# Side-chain swaps in a minibinder for a DUF4440 domain-containing protein

The starting design was a helical minibinder of 64 residues, modelled against a DUF4440 domain-containing protein from Bacteroidota. All structures and binding effects here were predicted by computer, not measured in a laboratory.

Target sequence: MKTLGFLCVTLLLFVSTVTAQNTVSPEDQSKIKQLIADETRAFYAKDYETWMTLYRQTPQTYFAQYEKGQLIVKDGWDALSSWATTWFNEGKKGAKPTFAREKTNFRKVNPTYVWVTFKQIKTLDGKKETSQELRIVELIKGEWKMVNHTSMPASTSSVKEELPISEKDKKPSAKSEKKQK

Starting design: MSRKLIRDLAFVFVDVFGRDGLNPAEITQWLLAMFGPEVTPEDLAEFEREVRKVYREKFPGRPV

The predicted pose of the binder on its target:
Amino acid sequence: MKTLGFLCVTLLLFVSTVTAQNTVSPEDQSKIKQLIADETRAFYAKDYETWMTLYRQTPQTYFAQYEKGQLIVKDGWDALSSWATTWFNEGKKGAKPTFAREKTNFRKVNPTYVWVTFKQIKTLDGKKETSQELRIVELIKGEWKMVNHTSMPASTSSVKEELPISEKDKKPSAKSEKKQK
Amino acid sequence: MSRKLIRDLAFVFVDVFGRDGLNPAEITQWLLAMFGPEVTPEDLAEFEREVRKVYREKFPGRPV
């Protein structure tokens, strides 16, 4: 009777140890989330010195985002850092946006190379802007560094911004089905 | 998804993942990872067409 109880406990312990090796650890997830937050904060604080330290500074580094409805792309650290210096020097300090990040997903490509996707909500002066985000981060000498920063508008935000919004019961008759684009 | 967004995503995809040739499985996986619940089969088909178009423009003469 007693020997059967010990065997069941032993088997349960074996099953629990196998699944942890292929995921990003909670400690690394926390460090990577901090890197993502620090990069964005430094960018909007116009803190070039901090911002540049968060990046892998090589030709493989990539940056893409929308500005005023146009995709900007900086392919390689030289292009990115040159643009960033000019942009930071041309900007002036103002109200800082806040950010919320939802549905963060980590995909471990290998132990030192991780894809991160998330929905980002930027709030500035009470106005919200939603984007779909990719980061690629690499562990270099014990520190996670940004390799790819890609920010794209969310499709639902584009549709919502183009449609009129009525606060009343709408009684428009017939044009509704294609307006869902 | 709008056509402009799909074209811009295809441009980025080729820059990031296409330099050593296209991997068809990555085309689908990438769009789904970025936009998952909002991606339709029509969006996937249009994205794949745009990726191949951008690739041919950027790397003329290479096999697709």

The binder sat mainly against the target's strands. Its first helix lay along target Y62, Y66, L71, V73 and M152, and the following loop reached target D75. Its second helix met target R107, W115, Q132 to L134 and S155. Each variant was made from, and compared with, the best design so far, called the working design. All swaps were in the binder.

Variant 1. L9V+R19F changed a first-helix leucine that rested on target M152 and a loop arginine that formed a salt bridge with target D75. Compared with the working design, the variant showed a loss of predicted affinity. It could not be placed reliably on the target. Phenylalanine cannot form a salt bridge and valine has less reach than leucine, so either swap could have contributed.

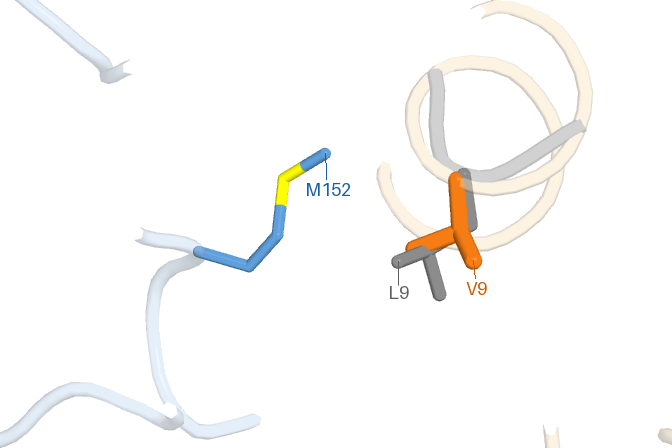
L9V beside target M152, overlaid on the earlier pose, with the old side chain gray, the new one orange and target residues blue. Here and below, any dashes link polar atoms that lie close in one sampled model; only those that persist from model to model count as bonds in the text.

Variant 2. K4M+F11L altered the first helix, where K4 grazed target Y66 and G69 and F11 lay against target V73. With these swaps in place, the target was predicted to be engaged less well. M4 only brushed Y66, and L11 kept no stable contact. Giving up the ring's contact without a substitute may have been the cost.

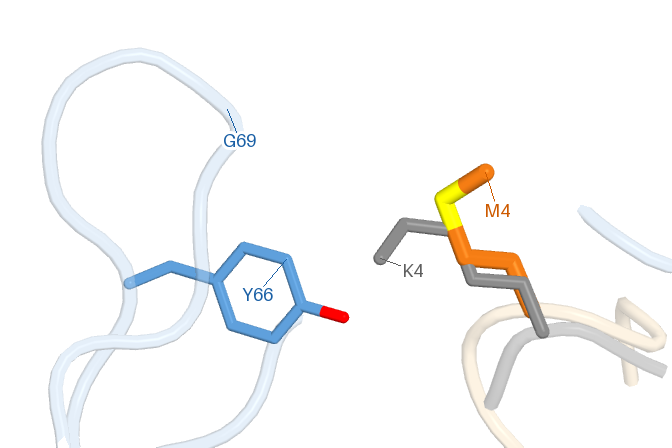
K4M with target Y66 and G69.

Variant 3. L5A+D15L also fell in the first helix. L5 lightly touched target Y66, M152, P153 and S155, while D15 pressed against and hydrogen-bonded to target Y62, close to the like-charged target D75. The takeaway was that predicted binding deteriorated sharply. No dependable pose emerged. Leucine cannot make aspartate's hydrogen bond, and alanine offers little surface, both plausible reasons.

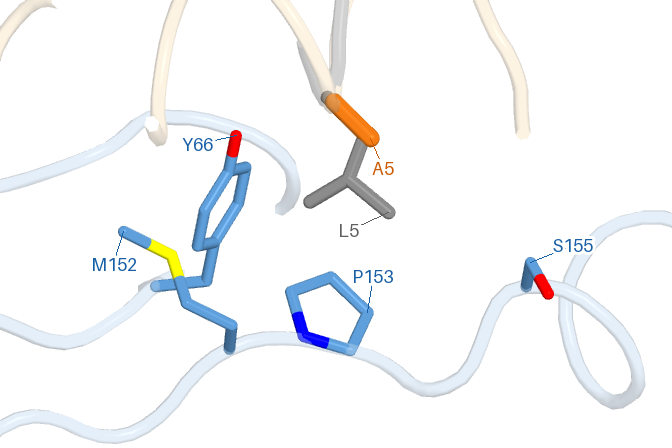
L5A overlaid on the earlier pose, with target Y66, M152, P153 and S155.

Variant 4. L5T+D15K replaced the same lightly touching leucine and the aspartate bonded to target Y62. The pair pushed predicted binding steeply downward, and the binder's placement was uncertain. A lysine near target D75 looks attractive on paper, but it cannot accept a hydrogen bond from Y62, which may have mattered more.

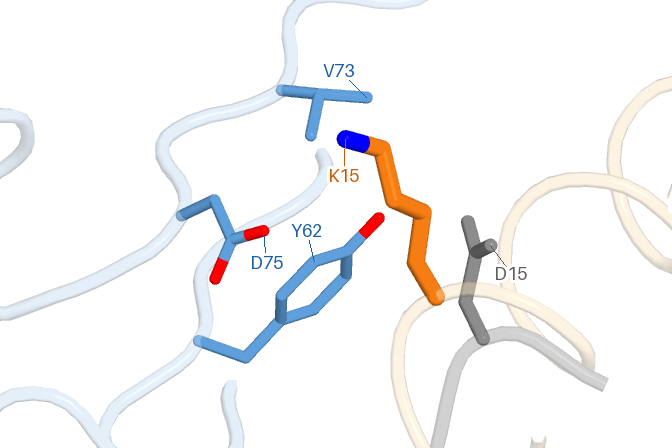
D15K with target Y62, V73 and D75.

Variant 5. D15K+E38D again replaced the partner of target Y62, and shortened a second-helix glutamate that hydrogen-bonded to target S155. Relative to the working design, this binder lost predicted affinity. Its pose was again unresolved. Every replacement of D15 had coincided with a setback, suggesting that its hydrogen bond outweighed the nearby like charge, although it was never swapped alone.

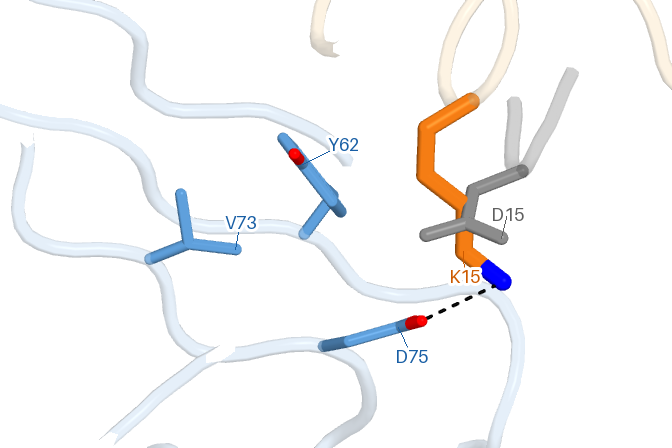
D15K near target Y62, V73 and D75.

Variant 6. L9Y+R19E revisited the leucine on target M152 and the arginine paired with target D75. With these swaps, modelled engagement was far worse. No convincing pose was found. Glutamate would turn the attraction to D75 into repulsion, a likely cause, though the bulky tyrosine may have added to it.

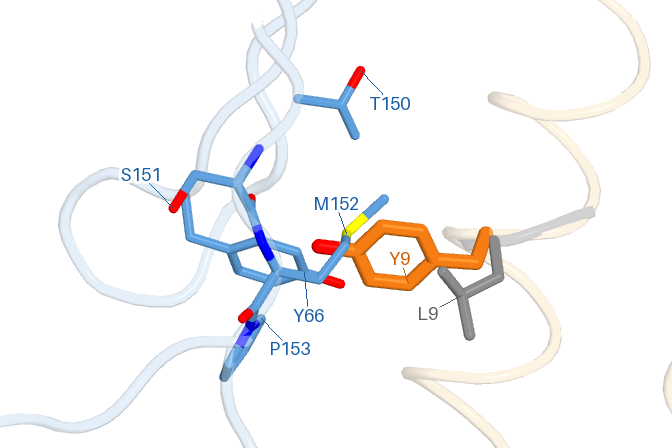
L9Y overlaid on the earlier pose, with target Y66 and T150 to P153.

Variant 7. K4L+F35Q changed the lysine skimming target Y66 and G69 and a second-helix ring resting on target Q132. The upshot was weaker predicted binding. L4 scarcely met Y66, while Q35 left Q132 and only grazed target P153. A flexible amide was probably a poor substitute for a flat aromatic face.

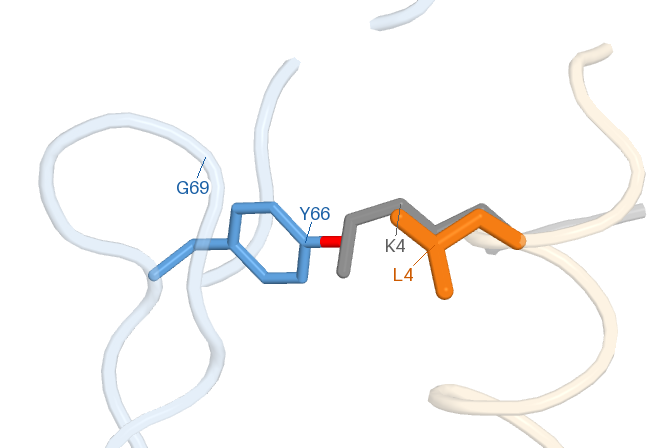
K4L with target Y66 and G69.

Variant 8. N23D+F35Y combined a loop position that had no stable target contact with the ring on target Q132. Together they pushed predicted binding upward. D23 stayed clear of the target. Y35 kept Q132, reached target S155 and hydrogen-bonded to the backbone of target P153, while the backbone of binder A33 gained a bond to target T117. Tyrosine plausibly helped by adding a hydroxyl while preserving the ring, though N23D was not tested separately. Both swaps entered the working design.

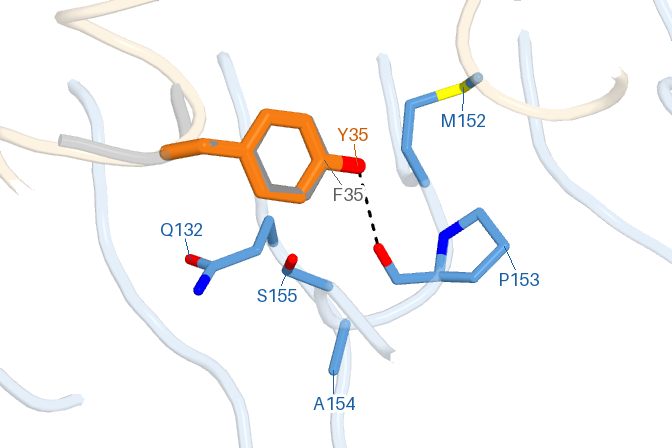
F35Y with target Q132 and M152 to S155, the old binder overlaid on the new pose.

Variant 9. V16L+Y35I changed a first-helix valine touching target Y62 and the tyrosine spanning target Q132, P153 and S155. Against the working design, the variant showed a large loss of predicted affinity. L16 touched Y62 and target N148, but I35 held no lasting contact. The binder shifted, gaining contacts at its N-terminus while L5, V12 and F17 lost target P153, L71 and I136, respectively. Losing the ring and hydroxyl was a likely cause, though the larger L16 may also have displaced the helix.

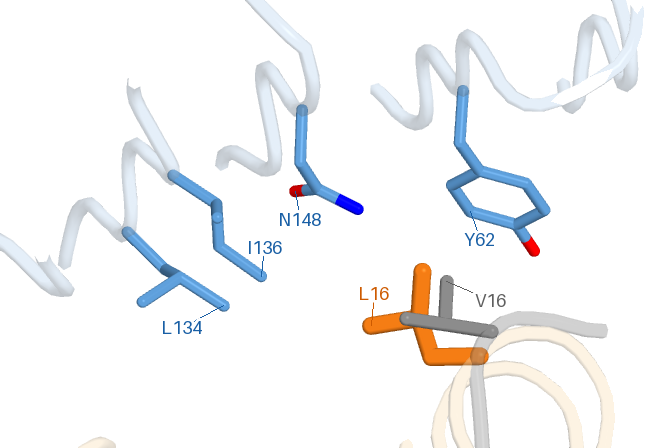
V16L with target Y62, L134, I136 and N148.

Variant 10. F11Q+V16T replaced the first-helix residues lying on target V73 and Y62, respectively. With these in place, the target was predicted to be engaged better. Q11 settled against target L71, and T16 hydrogen-bonded to target N148. The pose shifted so that binder M1, S2 and R3 met target T156, V159 and E161, while binder A33 and M34 lost target T117 and E133. Threonine adds a hydroxyl at about valine's size, which may have suited N148, but the credit belonged to the pair. Both swaps were carried forward.

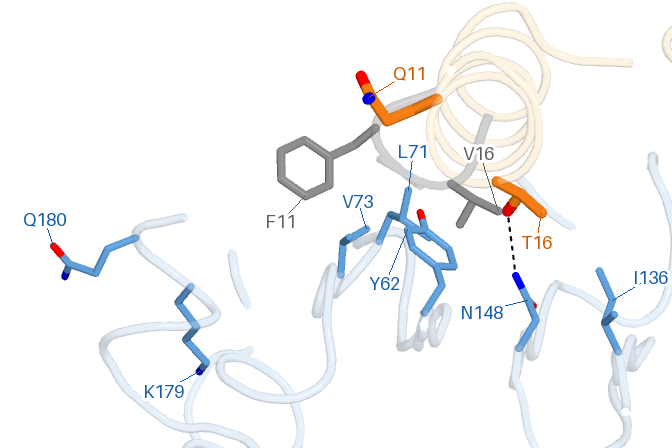
F11Q+V16T with target Y62, L71, V73, I136 and N148.

Variant 11. A25E+K53A altered positions in the second and third helices, neither in regular contact with the target. The takeaway was that predicted binding held steady. The new side chains also stayed off the interface, probably explaining why the charge changes mattered little. The working design was kept.

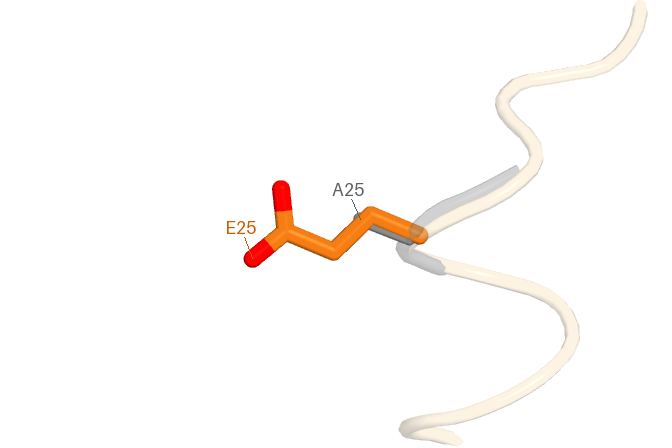
A25E, with no target residue close enough to be drawn.

Variant 12. E26K+Q29S changed two second-helix residues: E26 brushed target W115, and Q29 hydrogen-bonded to target R107. The pair left predicted binding essentially where it was. K26 lay against W115, while the shorter S29 hardly reached R107. Either the gain offset the loss or neither contact counted for much. The swaps were not retained.

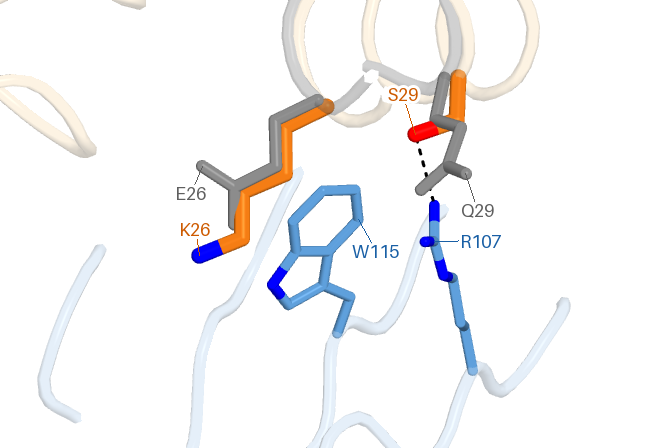
E26K+Q29S with target R107 and W115.

Variant 13. V12E+E26V replaced a first-helix valine resting on target L71 and the glutamate at the edge of target W115. Compared with the working design, the binder suffered a large drop in predicted affinity. It had no reliable pose. Since position 26 had tolerated lysine, the likelier cause was a charge at position 12 forced against nonpolar target surface.

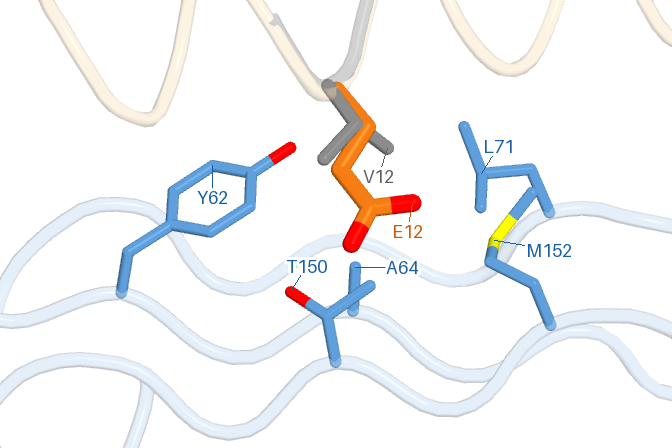
V12E overlaid on the earlier pose, with target Y62, A64, L71, T150 and M152.

Variant 14. L9F+Q29I changed the leucine on target M152 and the glutamine bonded to target R107. With these swaps, the target was predicted to be engaged about as well as before. F9 kept M152, and I29 leaned on R107. Binder V12 gained target Y62 and T150, and binder E26 formed a salt bridge with R107, but the first three binder residues lost contacts. These changes may have cancelled out, and the working design stayed. Position 9's tolerance of a ring also pointed toward R19E as the problem in variant 6.

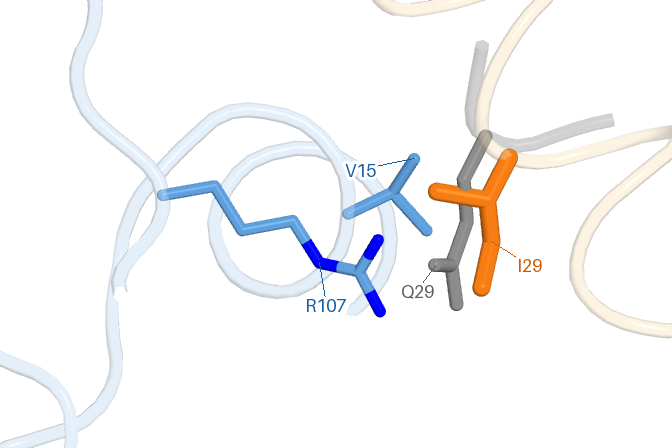
Q29I with target V15 and R107.

Variant 15. L5H+Y35F replaced a leucine now nestled against target P153, T156 and V159, and the tyrosine that touched target Q132, S155 and T156 and bonded to the P153 backbone. The upshot was that predicted binding deteriorated. H5 made only glancing contacts, and F35 kept just Q132. Binder V12, E26 and M34 gained contacts, but S2 and R3 lost their hydrogen bonds and Q11 left target L71. The result fitted a role for the tyrosine hydroxyl, although losing the leucine's nonpolar contacts could also explain it.

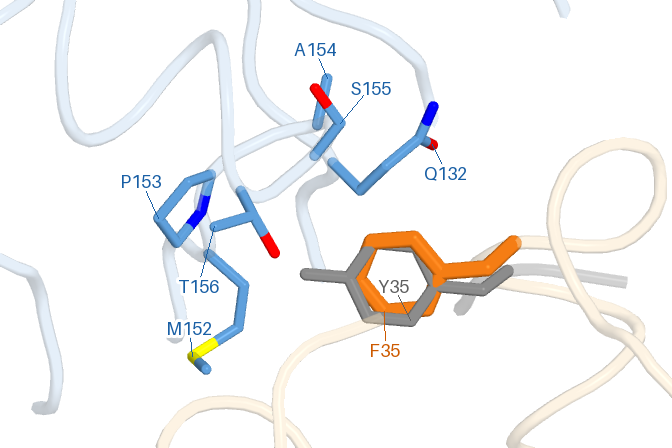
Y35F with target Q132 and M152 to T156.

The best design overall was variant 10, carrying F11Q+V16T+N23D+F35Y. It was predicted to bind far better than the starting design, with a confidently modelled interface.

Final design: MSRKLIRDLAQVFVDTFGRDGLDPAEITQWLLAMYGPEVTPEDLAEFEREVRKVYREKFPGRPV

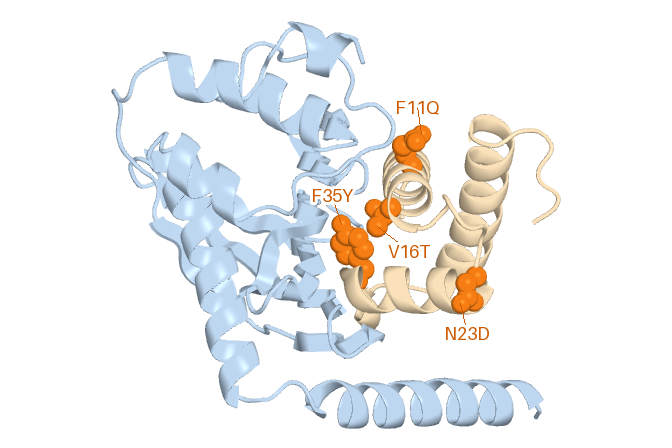
The final complex, with the target pale blue, the binder pale orange and side chains that differ from the start as orange spheres.

For this target, the predictions favored a mixed nonpolar and hydrogen-bonding face on the binder's first helix. Nonpolar residues suited position 5 against target P153, T156 and V159, position 9 against target M152, and position 12 against target L71. Alongside them, the preferred set was glutamine at 11 on target L71, aspartate at 15 bonded to target Y62, and threonine at 16 bonded to target N148. In the loop, arginine at 19 paired with target D75. On the second helix, tyrosine was favored at 35, with its ring on target Q132 and its hydroxyl bonded to the target P153 backbone. Binder D8, F17, W30 and M34 also carried the interface but were never varied, while positions 25, 29 and 53 appeared tolerant.

The predictions argued against replacing D15 or R19, placing an acid at 12, or removing the ring at 35. Because every swap came with a partner, these preferences remain inferences from pairs.